The surface this nanobody covered on a DUF952 domain-containing protein from Streptomyces was largely hydrophobic. A helix bearing leucines and a tryptophan lay beside strands rich in leucine and valine, with charged residues around the edges.

Target sequence: MLYHVVALGNWLADAHLPYAPASLAKDGSVHCSPSEEATLAAATRFHGGVTGPLVALLIDETRLDASVKWVAPAPGSPLAQAPGALFPRVLGPVNRDAVVGLMEIVRDEDGRARELVPRN

Starting nanobody: EVQLVESGGGLVQPGRSLTLSCAASGFTDPLFSEGWYRQAPGKQRELVAAIALRLRYYADSVKGRFTISRDNAKNSIYLQMNSLRPEDTALYYCALLTGVKRPSNVLFPLYWGQGTQVTVSS

Backbone model:
Amino acid sequence: MLYHVVALGNWLADAHLPYAPASLAKDGSVHCSPSEEATLAAATRFHGGVTGPLVALLIDETRLDASVKWVAPAPGSPLAQAPGALFPRVLGPVNRDAVVGLMEIVRDEDGRARELVPRN
Amino acid sequence: EVQLVESGGGLVQPGRSLTLSCAASGFTDPLFSEGWYRQAPGKQRELVAAIALRLRYYADSVKGRFTISRDNAKNSIYLQMNSLRPEDTALYYCALLTGVKRPSNVLFPLYWGQGTQVTVSS
Repeated sequence: MLYHVVALGNWLADAHLPYAPASLAKDGSVHCSPSEEATLAAATRFHGGVTGPLVALLIDETRLDASVKWVAPAPGSPLAQAPGALFPRVLGPVNRDAVVGLMEIVRDEDGRARELVPRN
Repeated sequence: EVQLVESGGGLVQPGRSLTLSCAASGFTDPLFSEGWYRQAPGKQRELVAAIALRLRYYADSVKGRFTISRDNAKNSIYLQMNSLRPEDTALYYCALLTGVKRPSNVLFPLYWGQGTQVTVSS
């Protein structure tokens, strides 16, 4: 299971197309996290300024049209929690039928992501 | 087969209100994202408001004026549009986005209604 943090509005804006966030144009990849803990860390570090609703996409790697590459965090990255930690990068747009779930990212008043909330 | 039917559009004066309705038939799933999009002449279709889980999203241009709601018992979503402005003039579509499996040979299915026209003019 791969996790991807996105503002709800950006996820839905071009819903008729494969999902293509800005990172795809910038570095050729969609940045994902391997666990819920890493997802909350990424949301805090890179999405703390987002004022609208923030969600995590649950991506089934086996349904992706694009390849996945596992990379170490960039040197000095705030996501480098342990030596040898690897993070998945989707090397193309995310076909929307690879997204099998959606979770709310609950943030505190300081913008820190503290909880992922699934809905039944 | 999923069908979406919009209603409630019309011609209104600036500052007035309308309620758009979208009835869905043939499929219900509480994990779906549902929303209202609009397209003005010569412009790209844009997201106006959406419901996902317990979350509500509004475009900055309508925030504070529009309210989206869902009635799960009726398989319907609504858009309450208050303080309408001429720039809200557009064809309004409801949409249903699935987060579930689709056959591999089908484009990512975004179900649209036929649209309902909203014209705000004096």

All structures and binding outcomes here were predicted by computation, not measured in experiments. Residues are numbered sequentially along each chain, without an antibody numbering scheme.

## Candidate 1: R102P

If tested, R102P was expected to come out far behind the starting design. The binder's Arg102, in CDR3, had only grazed the target's Asp97, and the variant could not be placed reliably. So faint a contact did not explain the loss, though proline may have restricted the loop's shape.

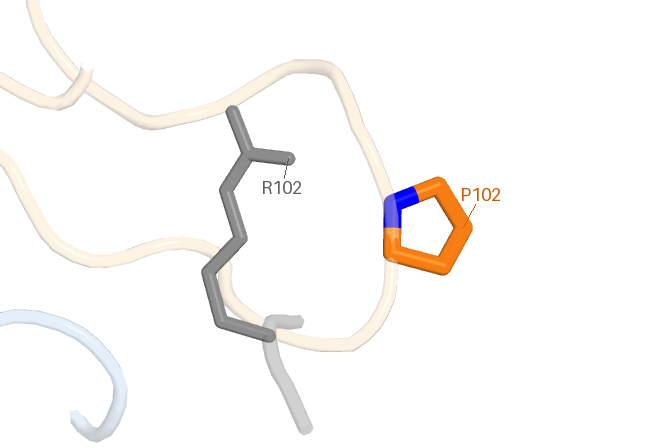
R102P laid onto the earlier pose, with the old side chain gray, the new one orange, and no target residue (otherwise blue) close enough to draw. Dashes in these pictures mark polar contacts in a single prediction; the text goes by what most predictions agree on, which may be fewer bonds.

## Candidate 2: K101E

After K101E, the binder was predicted to hold the target far more loosely than the starting design did. Lys101 in CDR3 had rested against the target's Arg63. Glutamate might seem a natural partner for arginine, but no dependable binding arrangement emerged, and that contact left the result unexplained.

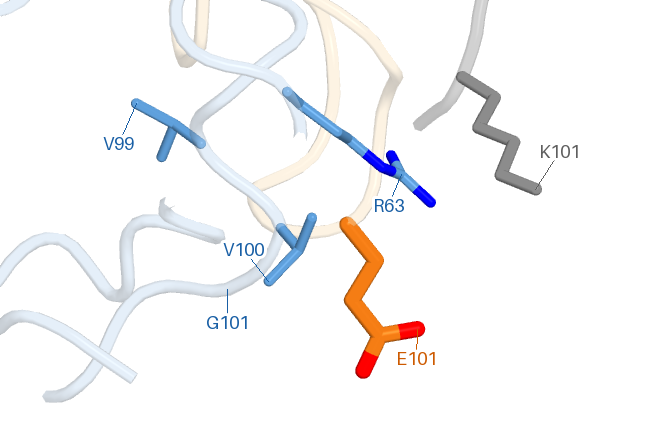
K101E laid onto the earlier pose, near target Arg63, Val99, Val100 and Gly101.

## Candidate 3: L53D

Relative to the starting design, L53D greatly weakened the predicted association. Leu53 in CDR2 had nestled against the target's Leu102, Met103 and Arg119. Aspartate kept only Arg119, and the binder shifted, probably because a short, charged side chain suited the hydrophobic strand residues poorly.

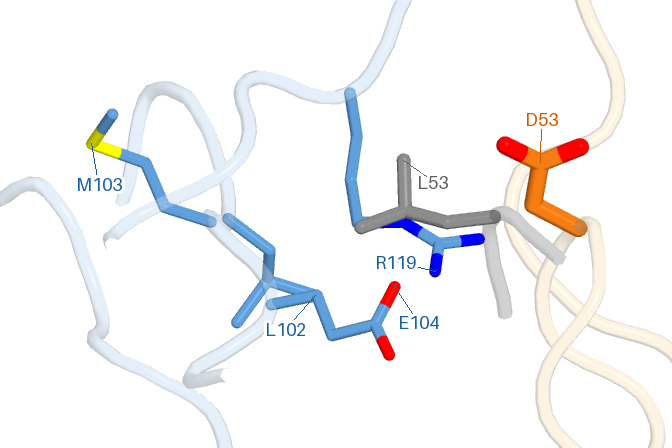
L53D beside target Leu102, Met103, Glu104 and Arg119.

## Candidate 4: F108S

The computed verdict on F108S was a gain over the starting design. Phe108 in CDR3 had hardly reached the target's Arg96, whereas serine hydrogen-bonded to the backbone of target Ala15 and sat against His16. A small polar group apparently fitted this loop better than an underused ring. F108S was carried forward.

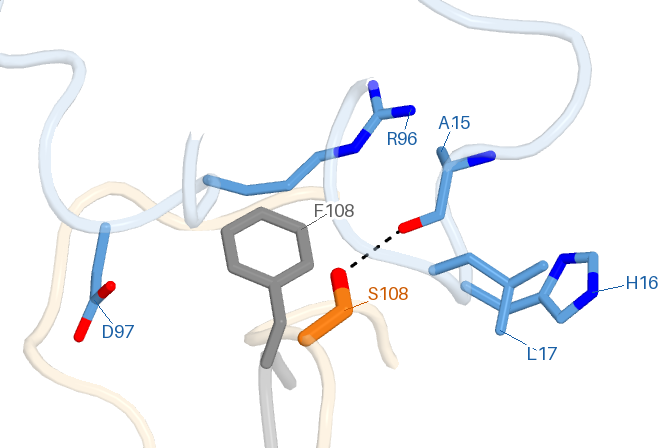
F108S with target Ala15, His16, Leu17, Arg96 and Asp97.

## Candidate 5: L31D/L107Y

The complex bearing L31D/L107Y was predicted to be far looser than with the best design so far. In CDR1, Leu31's backbone hydrogen bond to target Arg119 gave way to simple contact. In CDR3, Leu107 had skimmed target His16, Leu17 and Pro18, while tyrosine found no lasting partner. A salt bridge from binder Arg102 to target Asp65 also disappeared. Neither replacement could be blamed alone.

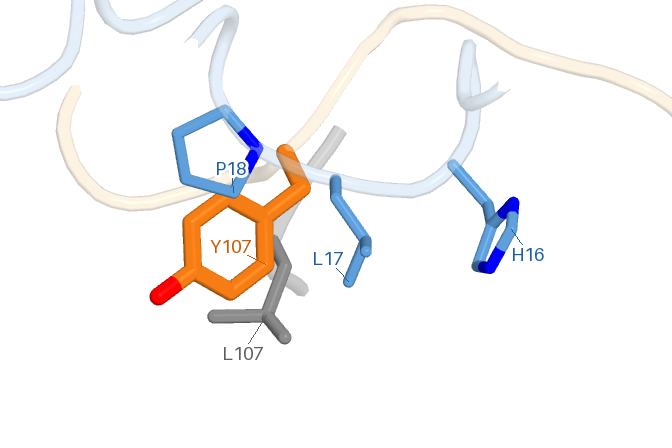
L107Y near target His16, Leu17 and Pro18.

## Candidate 6: G99I

In a test, G99I would be expected to finish level with the best design so far. Gly99 in CDR3 had only brushed target Arg63. Isoleucine leaned on target Val100, while the binder's own Val100 gained a backbone hydrogen bond to Arg63. However, binder Arg102 lost its links to target Asp65 and Asp97, perhaps cancelling the benefit. The replacement was not kept at this step.

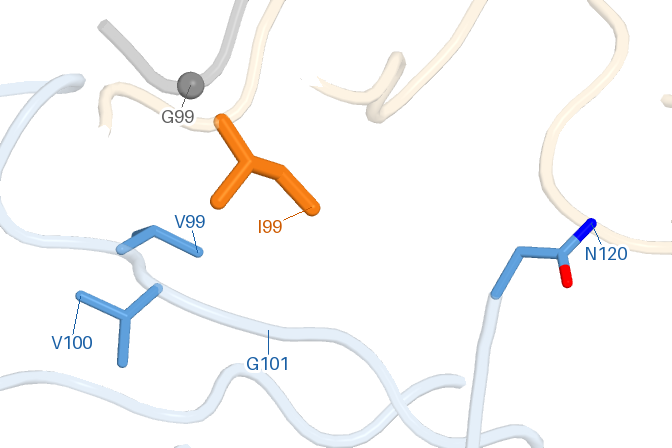
G99I beside target Val99, Val100, Gly101 and Asn120.

## Candidate 7: L31I/A52F

After L31I/A52F, the modelled grip was far looser than that of the best design so far. Binder Leu31 had made its backbone hydrogen bond to target Arg119, and Ala52 in CDR2 had touched target Leu8. The variant had no trustworthy placement. Phenylalanine may have overfilled the alanine's space, but its effect was not isolated.

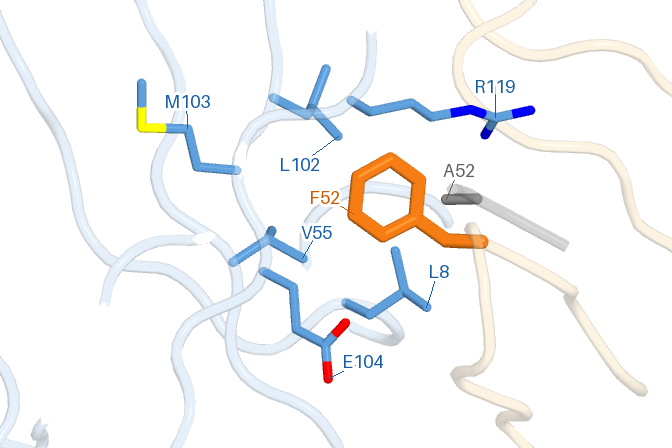
A52F among target Leu8, Val55, Leu102, Met103 and Glu104.

## Candidate 8: Y57N

Compared with the best design so far, Y57N sharply weakened the computed association. Tyr57 in CDR2 had covered the target's Leu8 and Gly9. Asparagine still reached Leu8 and added a hydrogen bond to Gly9's backbone, but binder Leu47 lost target Ala13, and binder Arg102 lost its bonds to target Asp65 and Asp97. A broad ring seemed more useful on this helix than the new bond.

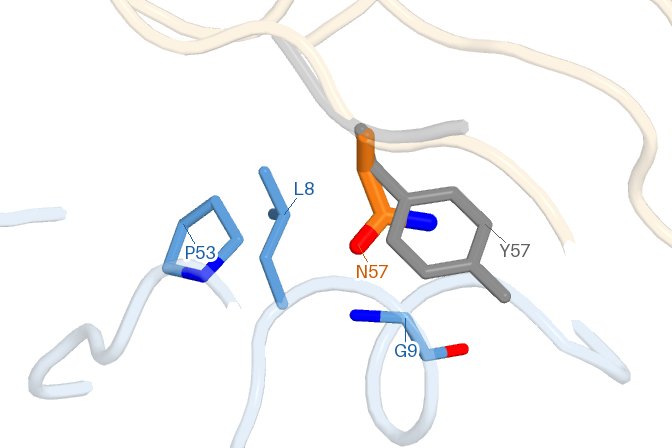
Y57N with target Leu8, Gly9 and Pro53.

## Candidate 9: R54L/L110W

For R54L/L110W, the predicted verdict was a heavy loss against the best design so far. Arg54 in CDR2 had formed a salt bridge with target Glu104, and Leu110 in CDR3 had lain against target Ala15 and His16. No convincing complex emerged for the variant. The missing charge, the added bulk or both could have been responsible.

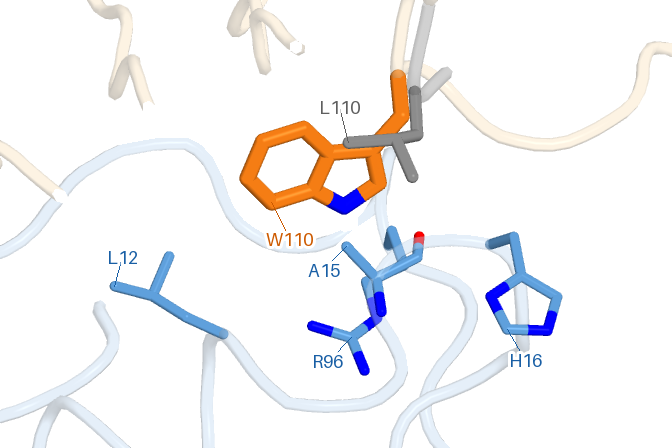
L110W near target Leu12, Ala15, His16 and Arg96.

## Candidate 10: G99I/L107R

The complex bearing G99I/L107R was predicted to be tighter than with the best design so far. Binder Ile99 again met target Val100, while Arg107 exchanged leucine's glancing contacts for a salt bridge with target Asp65. Binder Arg102 lost its own bridge to that aspartate, as it had with G99I alone.

Since G99I by itself had been neutral, the new arginine plausibly made the difference by keeping Asp65 paired, although L107R was never tried separately. Both replacements were carried forward alongside F108S.

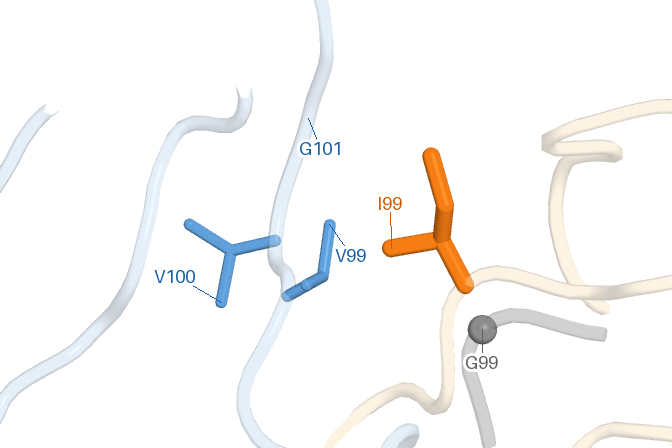
G99I beside target Val99, Val100 and Gly101.

## Candidate 11: L53H/P109Y

If tested, L53H/P109Y was expected to fall far behind the best design so far. Binder Leu53 had lain along target Leu102, Met103 and Glu104, whereas histidine hydrogen-bonded to target Arg119. Pro109 in CDR3 had rested on target Arg96 and Asp97, but tyrosine made no consistent contact. Either loss of packing might have mattered, and new contacts from binder Val106 did not compensate.

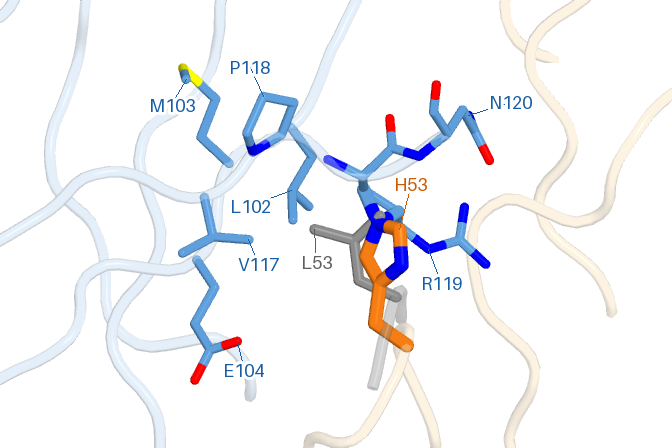
L53H with target Leu102, Met103, Glu104 and Arg119.

## Candidate 12: R102P

After R102P, the binder was predicted to hold on far more loosely than the best design so far. Binder Arg102 now lay against target Arg63, putting two positive charges close together. Proline removed that pairing but also the packing, and scarcely reached target Asp97. Lost contact or a constrained loop may have outweighed any relief from repulsion.

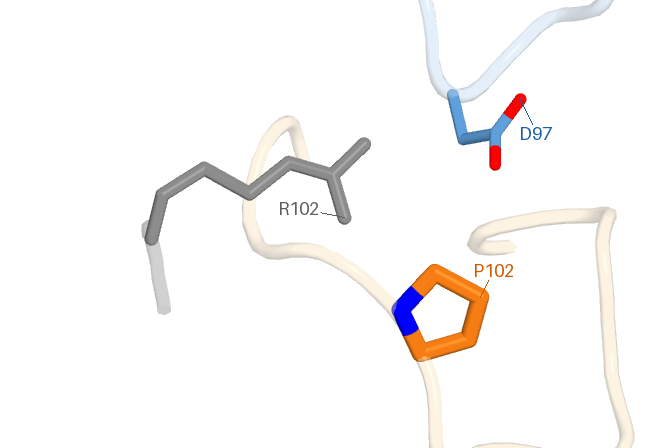
R102P near target Asp97, with the old binder laid onto the new pose.

## Candidate 13: L53G

Relative to the best design so far, L53G weakened the modelled association. Glycine gave up leucine's contacts with target Leu102, Met103 and Glu104 and merely brushed Arg119, to which binder Phe32 gained a backbone hydrogen bond. A loss without any added charge suggested that leucine's packing was valuable in itself.

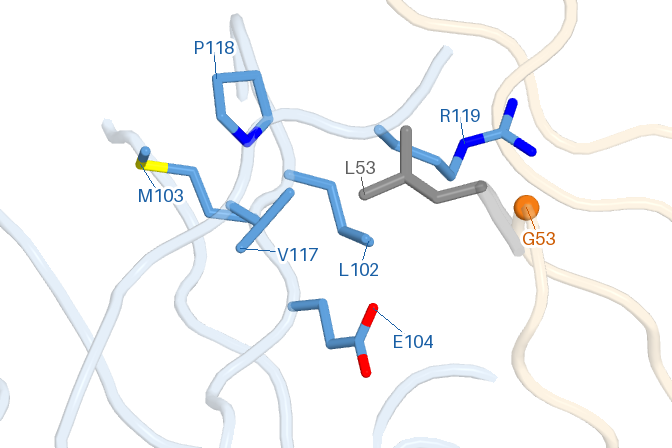
L53G near target Leu102, Met103, Glu104 and Arg119.

## Candidate 14: R102P/P109K

The computed verdict on R102P/P109K was a loss against the best design so far. Binder position 102 moved from target Arg63 to target Val100, while Lys109 kept no stable contact in place of proline's with target Arg96 and Asp97. Binder Ser104 and Ser108 picked up Arg63 and Asp97 respectively, which may explain why the drop was milder than with R102P alone.

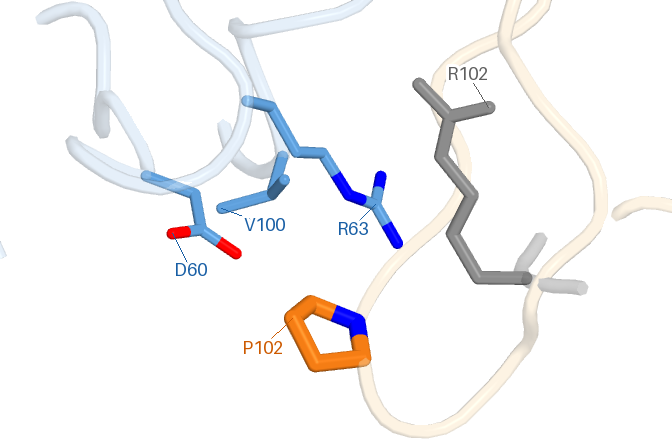
R102P near target Asp60, Arg63 and Val100, with the old binder laid onto the new pose.

## Candidate 15: F32Y/R102P

With F32Y/R102P, the predicted complex was far looser than with the best design so far. Phe32 in CDR1 had sat among the target's Trp11, Leu12, Leu57, Val99 and Leu102. Tyrosine lay against target Arg119 instead, and binder Pro102 had no persistent partner. A hydroxyl could be costly in that hydrophobic pocket, but R102P alone had already caused a large loss.

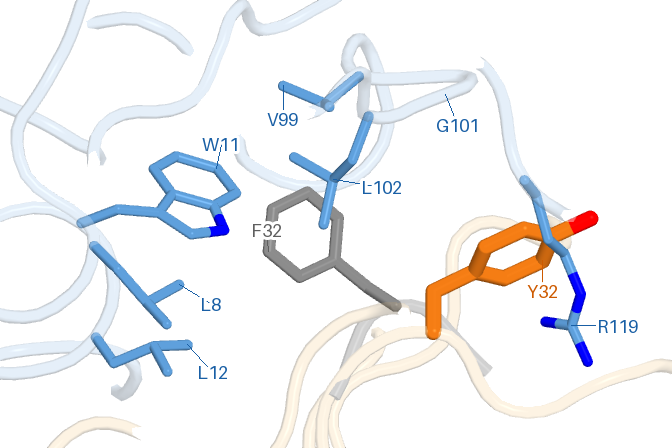
F32Y with target Trp11, Leu12, Val99, Leu102 and Arg119.

## Candidate 16: S33L

Put to a test, S33L would be expected to trail far behind the best design so far. Both serine and leucine at this CDR1 position touched target Leu12, but binder Leu53 lost contact with target Met103. The larger side chain may have nudged the binder aside, though the contacts hardly accounted for so large a drop.

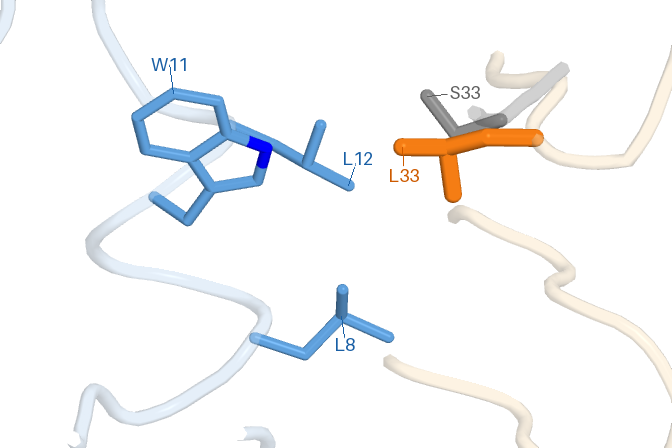
S33L beside target Leu8, Trp11 and Leu12.

## What the target wants from a binder

The overall best design was candidate 10, carrying G99I/L107R/F108S. It was predicted to bind far better than the starting nanobody, and its interface was modelled with confidence.

Final sequence: EVQLVESGGGLVQPGRSLTLSCAASGFTDPLFSEGWYRQAPGKQRELVAAIALRLRYYADSVKGRFTISRDNAKNSIYLQMNSLRPEDTALYYCALLTIVKRPSNVRSPLYWGQGTQVTVSS

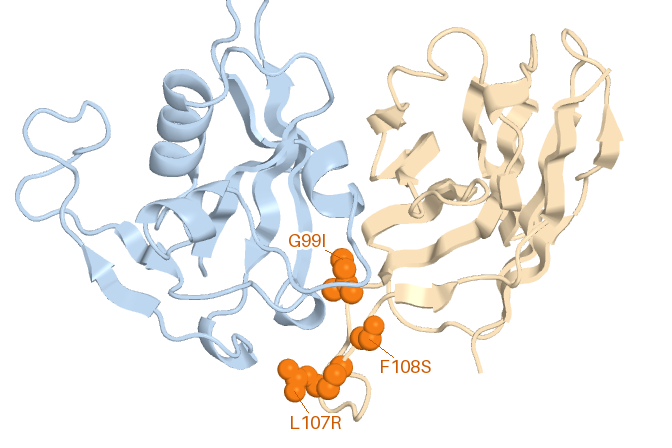
The whole final complex, with the target pale blue, the binder pale orange and the side chains changed by G99I/L107R/F108S as orange spheres.

The predictions favored a closely fitted hydrophobic center. Binder Phe32 filled the pocket between the target's helix and strands, and leucine at binder position 53 covered target Leu102 and Met103. Along the helix, the favored binder kept small residues at 33 and 52 and an aromatic ring at 57. Its framework contributed too, with Leu47 lying on the helix and Tyr37 hydrogen-bonding to the backbone of target Leu12.

Around that center, the predictions favored specific polar partners in CDR3: serine at 108 for the backbone of target Ala15, and arginine at 107 for target Asp65, accompanied by isoleucine at 99 against target Val100. Binder Pro109 and Leu110 supplied further packing.

They argued against aspartate or glycine at binder position 53, leucine at 33, asparagine at 57, glutamate at 101 and proline at 102. Replacements at binder positions 31, 32, 52, 54, 109 and 110 lost only in pairs, so the case for preserving each was less certain. Overall, the predictions favored adding polar bonds at the rim while leaving the central packing intact.